# Minibinder variants against a Sneathiella hemerythrin-like protein

The target was a hemerythrin-like domain-containing protein from Sneathiella, possibly a single domain of it.

Target sequence: MSQVIAKLLEDHRRMTVLLEVLEREVKRFSEGVSLNFFLVEALLDYMMNFPQKCHHPIENLMLRSLSARDEARGAAAAEIFRDHDVITHLGMHFSDVFQQIKLQEQVPRELLVDAVQDYREFLLRHMEAEETIFFPAAEEVLYPSDWDVIETRLADKGDPVFGREADRQYRALHKVIVEWGER

Starting minibinder, 92 residues: SSEEIEEIMRMLRGGLTPEEADEIFRIVKKMSKEEREEVADKILEVIEELAPEGKDPFLFLGWFGKKLLKGYDPEWAEEFDRSYKRLLKKLQ

Structure prediction before any mutation:
Amino acid sequence: MSQVIAKLLEDHRRMTVLLEVLEREVKRFSEGVSLNFFLVEALLDYMMNFPQKCHHPIENLMLRSLSARDEARGAAAAEIFRDHDVITHLGMHFSDVFQQIKLQEQVPRELLVDAVQDYREFLLRHMEAEETIFFPAAEEVLYPSDWDVIETRLADKGDPVFGREADRQYRALHKVIVEWGER
Amino acid sequence: SSEEIEEIMRMLRGGLTPEEADEIFRIVKKMSKEEREEVADKILEVIEELAPEGKDPFLFLGWFGKKLLKGYDPEWAEEFDRSYKRLLKKLQ
Repeated sequence: MSQVIAKLLEDHRRMTVLLEVLEREVKRFSEGVSLNFFLVEALLDYMMNFPQKCHHPIENLMLRSLSARDEARGAAAAEIFRDHDVITHLGMHFSDVFQQIKLQEQVPRELLVDAVQDYREFLLRHMEAEETIFFPAAEEVLYPSDWDVIETRLADKGDPVFGREADRQYRALHKVIVEWGER
Repeated sequence: SSEEIEEIMRMLRGGLTPEEADEIFRIVKKMSKEEREEVADKILEVIEELAPEGKDPFLFLGWFGKKLLKGYDPEWAEEFDRSYKRLLKKLQ
């Protein structure tokens, strides 16, 4: 329905694909295969930065509009939005374990496997909560004028040239990561 | 060494594989600051060279160069990024 929600759903689909690449790489690592450090570095950079730059600002504007129109549904969505802090902490832990491995510290492979699983499972549940609770509530409650305001605010706040440039750069990175994961 | 820089350039032009990306990081880790600055300049050169072929290698190499430098010289990584953005505007 909304072009805003369609963009957010595509972002989730793209992140899900990258989580599949990550899971395959970590599974191979757990079985004794050497980790491709740059593939994991690229995955981390995407997953830790793309949402903050290109995804969450849109969701925050939607949350503000939803909360203004329906306090109860806004509160429910705000609880889901707080998951972003937990995702960041899980991603930082994943990154820290990965860095220890890169520095050739004596780190059990299972520590990375567990860190990736915790991150992946939480992120997937979070995206499902957004898709089943937050996005449908926004589609039901927000008027066309609210969607127009969101699009206008994104153009004003996110520097249309720079924000669009970051999105293009992460799309190119995504393509390369997927290609590397198929090798 | 100039031989290592030429090997990096060949890998960048050839459509960088994940194994080649790891190798470039390993090579650059051992380089002097002056050699790393030369690699940064050469990456911008390859970006300009590949720009007529399409935007995907161009956008990726911008990201790669910044990432490569950030671990060793964050101030130079920001200068690289500014140079990359100026180049991007020039090529539009």

The site on the target was mostly helical and joined two stretches, L35 to D45 and R168 to R183. It mixed hydrophobic side chains, including F38, V176 and W180, with acidic E41 and D45 and basic R168, R171, K175 and R183.

All structures and binding changes came from a model's predictions of each interface, not from measurement. Each candidate was made from the baseline, the best design so far, and compared with it. Mutations always refer to the binder.

## 1. T17E

In terms of binding the target, T17E was predicted to leave the binder on par with the baseline. The loop threonine had rested against target R183, and glutamate kept that contact while adding a salt bridge. Binder P18 lost its own contact with the arginine, which may have offset the gain. The baseline did not change.

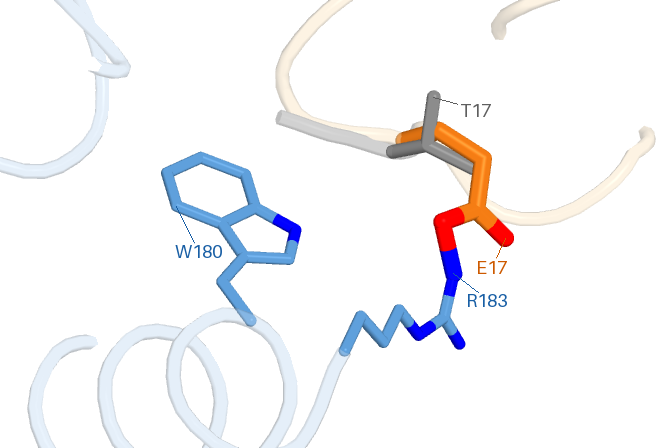
T17E beside target W180 and R183, with the old side chain in gray, the new one in orange and target residues in blue. Throughout, dashed lines are the polar contacts of just the one model drawn; only those that persist from model to model count as bonds in the text.

## 2. P18I and L88F

Status of P18I with L88F: predicted affinity greatly diminished versus the baseline. Binder P18, in helix 2, had touched target W180 and R183, while binder L88, in helix 5, had touched target E165. The candidate could not be placed reliably on the target, and the loss could not be assigned to either mutation. Neither was kept.

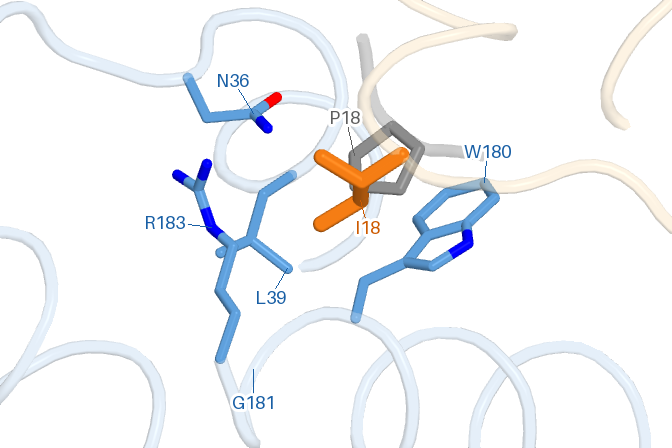
P18I with target N36, L39, W180 and R183.

## 3. F64W and L88R

When introduced together, F64W and L88R impaired modelled binding. Binder F64, in helix 4, had met target F38, and a larger ring may have crowded that spot. Arginine at binder position 88 could in principle pair with target E165, but no dependable pose emerged to check either idea. The pair was dropped.

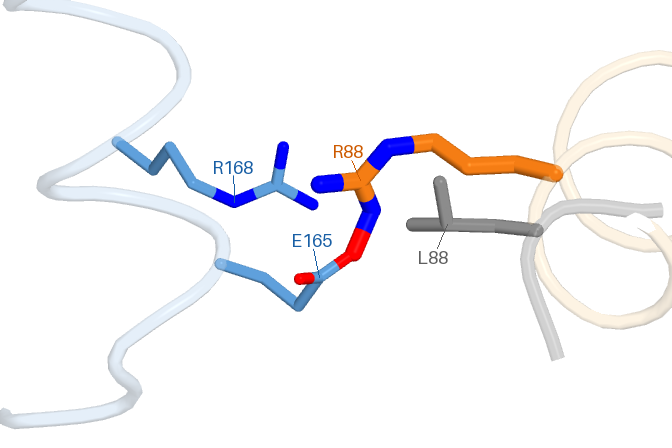
L88R with target E165 and R168.

## 4. F58V

The short version for F58V: much better predicted binding. Neither phenylalanine nor valine at this helix 4 position made a lasting contact with the target, so the contacts did not explain the gain. A smaller side chain may have changed how the helix settled within the binder. This candidate became the baseline.

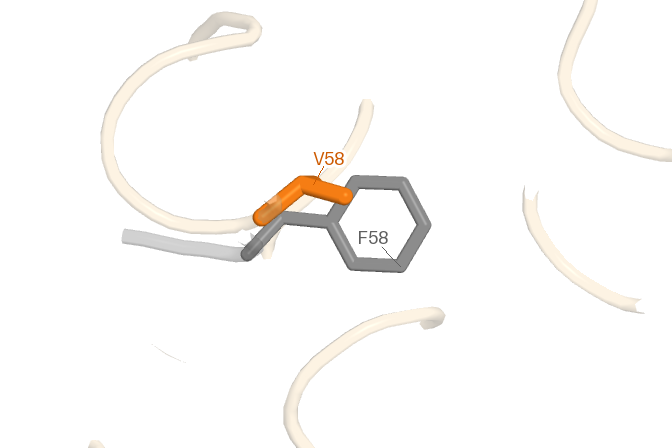
F58V, with no target residue near enough to draw.

## 5. W63H

For binding the target, W63H was expected to make the binder far inferior to the baseline. The helix 4 tryptophan had spanned both stretches of the site, touching target F38, A42, Q169 and L173 and hydrogen bonding to D45. Histidine, smaller and more polar, probably could not fill that space, though the model gave no trustworthy pose. Tryptophan stayed.

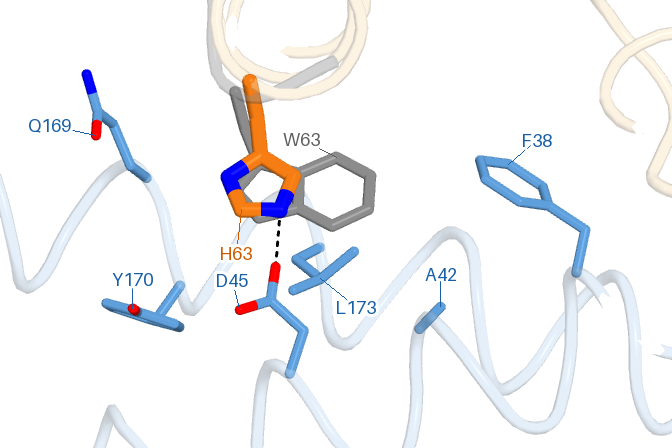
W63H among target F38, A42, D45, Q169 and L173.

## 6. F25Y and F64L

Status of F25Y with F64L: computed affinity fell sharply from the baseline. The binder phenylalanines had converged on target F38 from helices 2 and 4. Adding a hydroxyl to one and removing the ring of the other may have disturbed this aromatic cluster. The pose was uncertain and the effects inseparable, and both mutations were discarded.

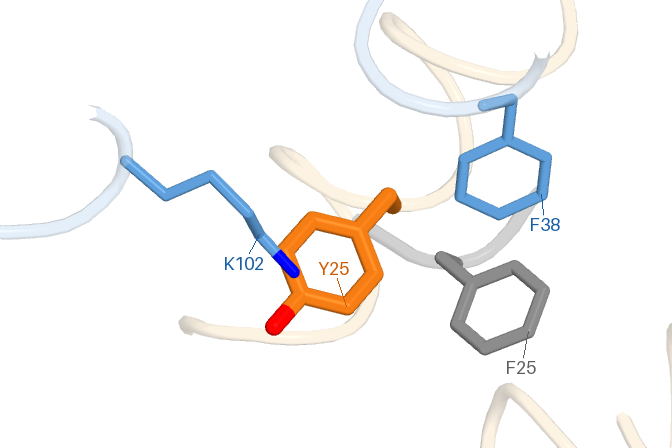
F25Y with target F38 and K102.

## 7. A21E

Introduced into this binder, A21E severely impaired predicted binding. The helix 2 alanine had set its methyl group against target F38. No reliable complex was obtained, but a long, charged side chain plausibly fitted poorly beside that hydrophobic ring, where it would have to shed water. The baseline kept alanine.

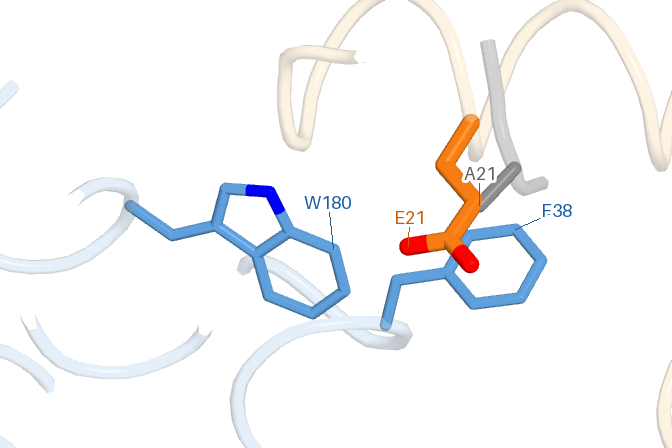
A21E beside target F38 and W180.

## 8. D56L

The short version for D56L: much worse binding in the model. The helix 4 aspartate had formed a salt bridge with target K175. Leucine touched target A172 and K175 but could not pair with the charge. Binder T17 also lost contact with target R183, and binder W63 with target Q169. Nonpolar contact seemed a poor trade for the salt bridge, and the mutation was dropped.

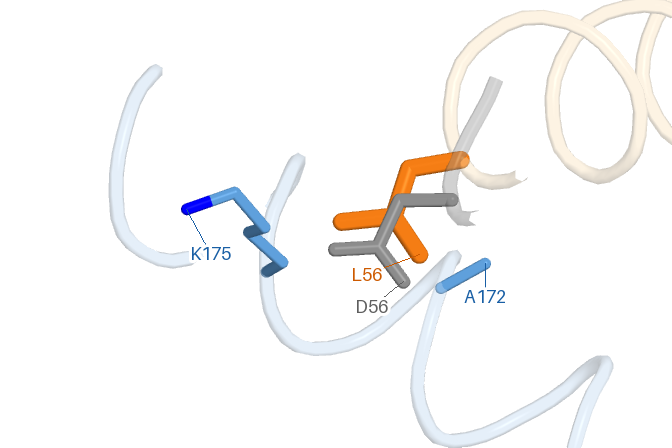
D56L with target A172 and K175.

## 9. P18I and A21Y

In terms of predicted binding, P18I with A21Y made the binder far inferior to the baseline. Isoleucine kept proline's contacts with target N36 and W180, gained F38 and L39, and lost R183. Tyrosine reached target W180 as well as F38. Meanwhile, the backbone hydrogen bond from binder L16 to target W180 disappeared, suggesting that the added bulk had displaced the neighboring loop. Neither mutation was carried forward.

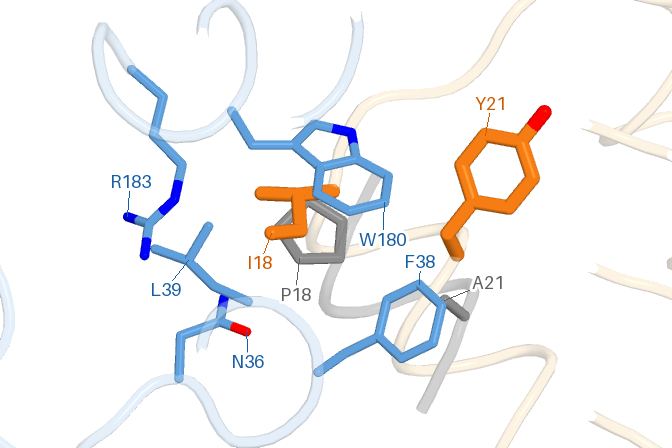
P18I and A21Y with target N36, F38, L39, W180 and R183.

## 10. K55E and W76L

Status of K55E with W76L: predicted affinity improved over the baseline. Binder K55, in helix 4, had held a positive charge near target R168, and glutamate turned that likely repulsion into a salt bridge. Binder position 76, in helix 5, had no consistent target contact before or after. The charge reversal offered the clearer explanation, but W76L could also have contributed. Both entered the baseline.

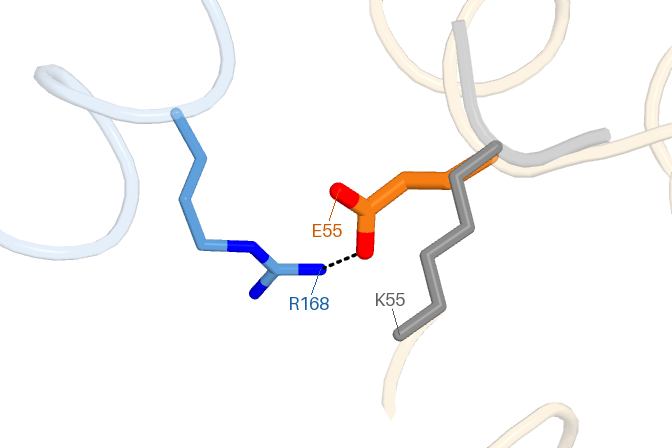
K55E beside target R168.

## 11. P18W

When introduced alone, P18W strongly impaired modelled binding. Proline had fitted against target N36, W180 and R183. Tryptophan still touched N36 but exchanged the others for target L39 and G181. Together with the isoleucine candidates, this suggested that a compact residue suited the surface by target W180. Proline remained.

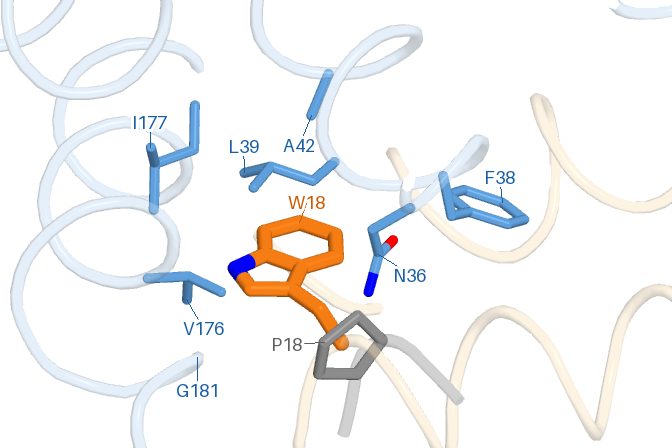
P18W with target N36, F38, L39 and G181.

## 12. Y72V

The short version for Y72V: better binding was predicted. Neither residue at this helix 4 position steadily touched the target, but contacts shifted elsewhere. Binder A21 reached target W180, binder D22 gained a hydrogen bond to the backbone of target F37, and binder W63 exchanged target Q169 for E41. Binder F60 lost contact with target L173. The benefit was perhaps an indirect reseating of the binder, and this candidate became the baseline.

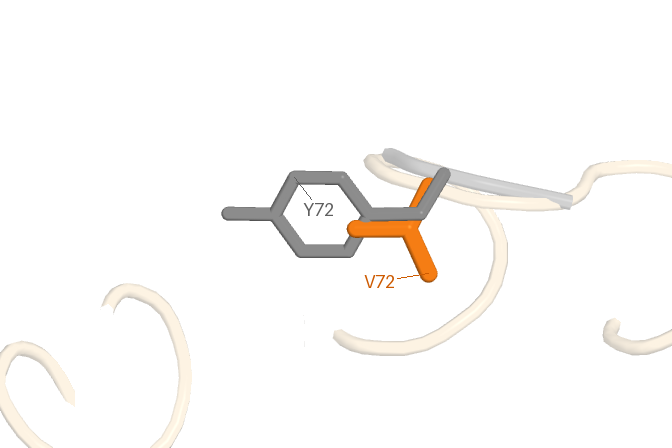
Y72V, with the old binder overlaid on the new pose and no target residue near enough to draw.

## 13. K67L

For binding the target, K67L was predicted to leave the binder far inferior to the baseline. The helix 4 lysine had lain against target F38 and formed a salt bridge with D45. Leucine touched target F38 and E41 but had no charge to offer D45, a likely cause of the decline. Among other shifts, binder P18 lost target R183 and binder F25 lost target F38. Lysine was retained.

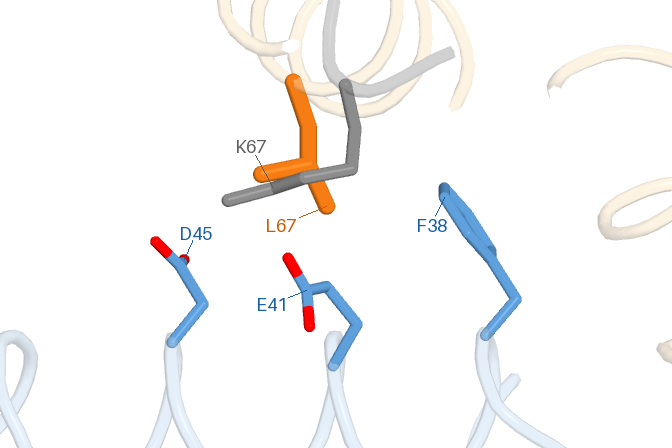
K67L with target F38, E41 and D45.

## 14. E55Q

Status of E55Q: computed affinity diminished versus the baseline. Binder E55 by then formed salt bridges with target R168 and R171, whereas glutamine only grazed R168. Because the two side chains are similar in size, the comparison pointed to the negative charge itself as useful. Glutamate stayed.

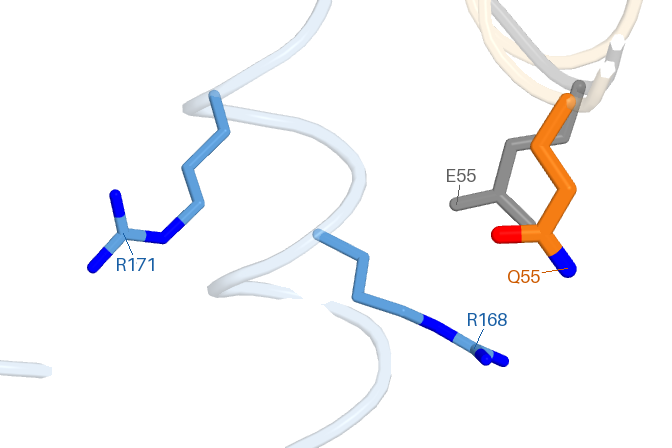
E55Q with target R168 and R171.

## 15. D22F

Placed in this binder, D22F impaired predicted binding. The helix 2 aspartate had touched target N36 and F37 and hydrogen bonded to the backbone of F37 and F38. Phenylalanine kept only the contact with F37, and binder W63 and L68 lost touch with target F38. The hydrogen bonds had probably helped hold the binder in register around that ring. The mutation was set aside.

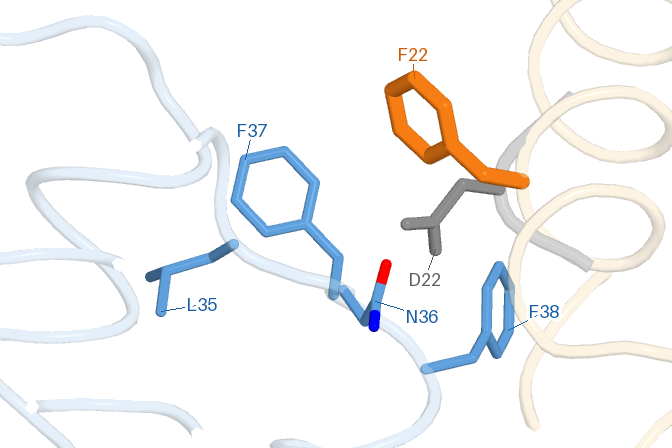
D22F with target L35, N36, F37 and F38.

## 16. D56F

The short version for D56F: much worse binding was expected. In this baseline, binder D56 paired with target R171 and K175. Phenylalanine lay against target A172, K175 and V176 but gave up the salt bridges. As with leucine, hydrophobic contact apparently could not replace an acid facing this basic patch. Aspartate remained.

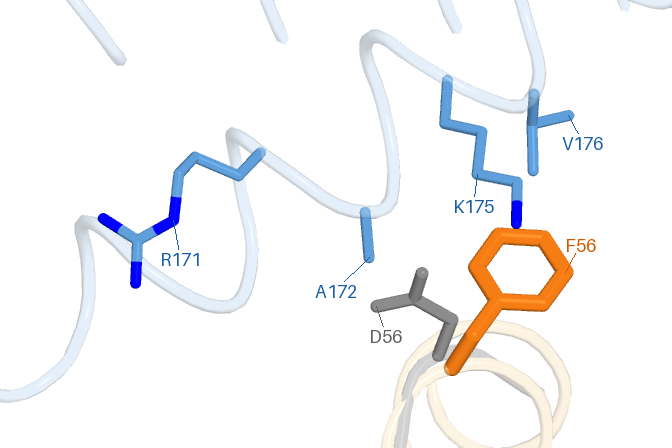
D56F with target R171, A172, K175 and V176.

## 17. A21D and L59V

In terms of modelled binding, A21D with L59V made the binder far inferior to the baseline. Binder A21 had sat against target F38 and W180, and binder L59, in helix 4, against target R168, Q169 and A172. Aspartate may have repeated the problem inferred for A21E, and valine may have been too short, but no reliable pose was available and the effects could not be separated. Neither was kept.

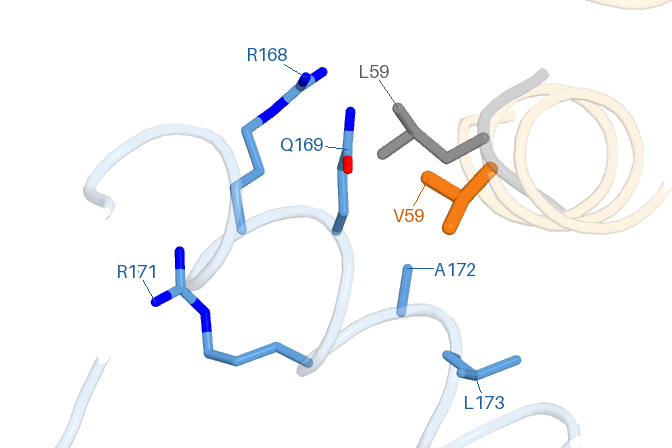
L59V with target R168, Q169 and A172.

## The final design and what the target favored

The best design was candidate 12, carrying K55E, F58V, Y72V and W76L. It was predicted to bind far better than the start, and its interface was modelled with confidence.

Final sequence: SSEEIEEIMRMLRGGLTPEEADEIFRIVKKMSKEEREEVADKILEVIEELAPEGEDPVLFLGWFGKKLLKGVDPELAEEFDRSYKRLLKKLQ

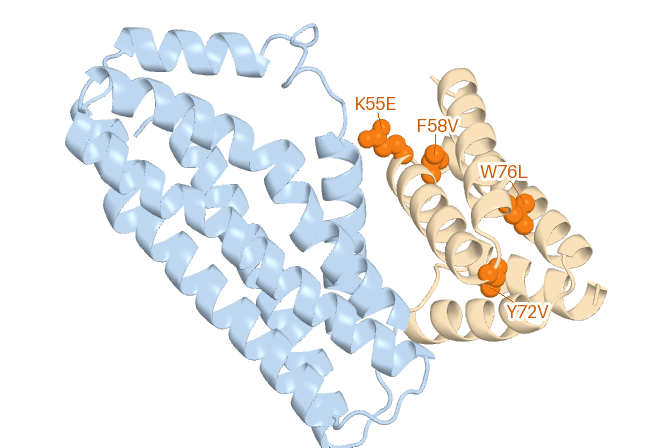
The final complex, with the target in pale blue, the binder in pale orange and side chains that differ from the start as orange spheres.

The predictions favored a hydrophobic center built around target F38 and W180. Binder F25, W63, F64 and L68 gathered around F38, while binder F60 covered target V176 and W180. Of these, only W63 was tested alone, and its large ring was strongly preferred to histidine. Compact P18 and A21 suited the binder's close approach to target W180, next to the backbone hydrogen bond from binder L16.

Around that center, the predictions favored matched polar partners: acids at binder positions 55 and 56 for target R168, R171 and K175, lysine at binder position 67 for target D45, and aspartate at binder position 22 for the target backbone at F37 and F38. Binder E19 paired with target R183, although an added acid at binder position 17 had brought no predicted gain. Outside the direct contacts, valine was preferred to the original aromatic residues at binder positions 58 and 72.

The binder changes to avoid, according to the model, were bulk at position 18, negative charge and probably bulk at 21, and hydrophobic replacements at 22, 56 or 67, even where the new side chain still touched the target.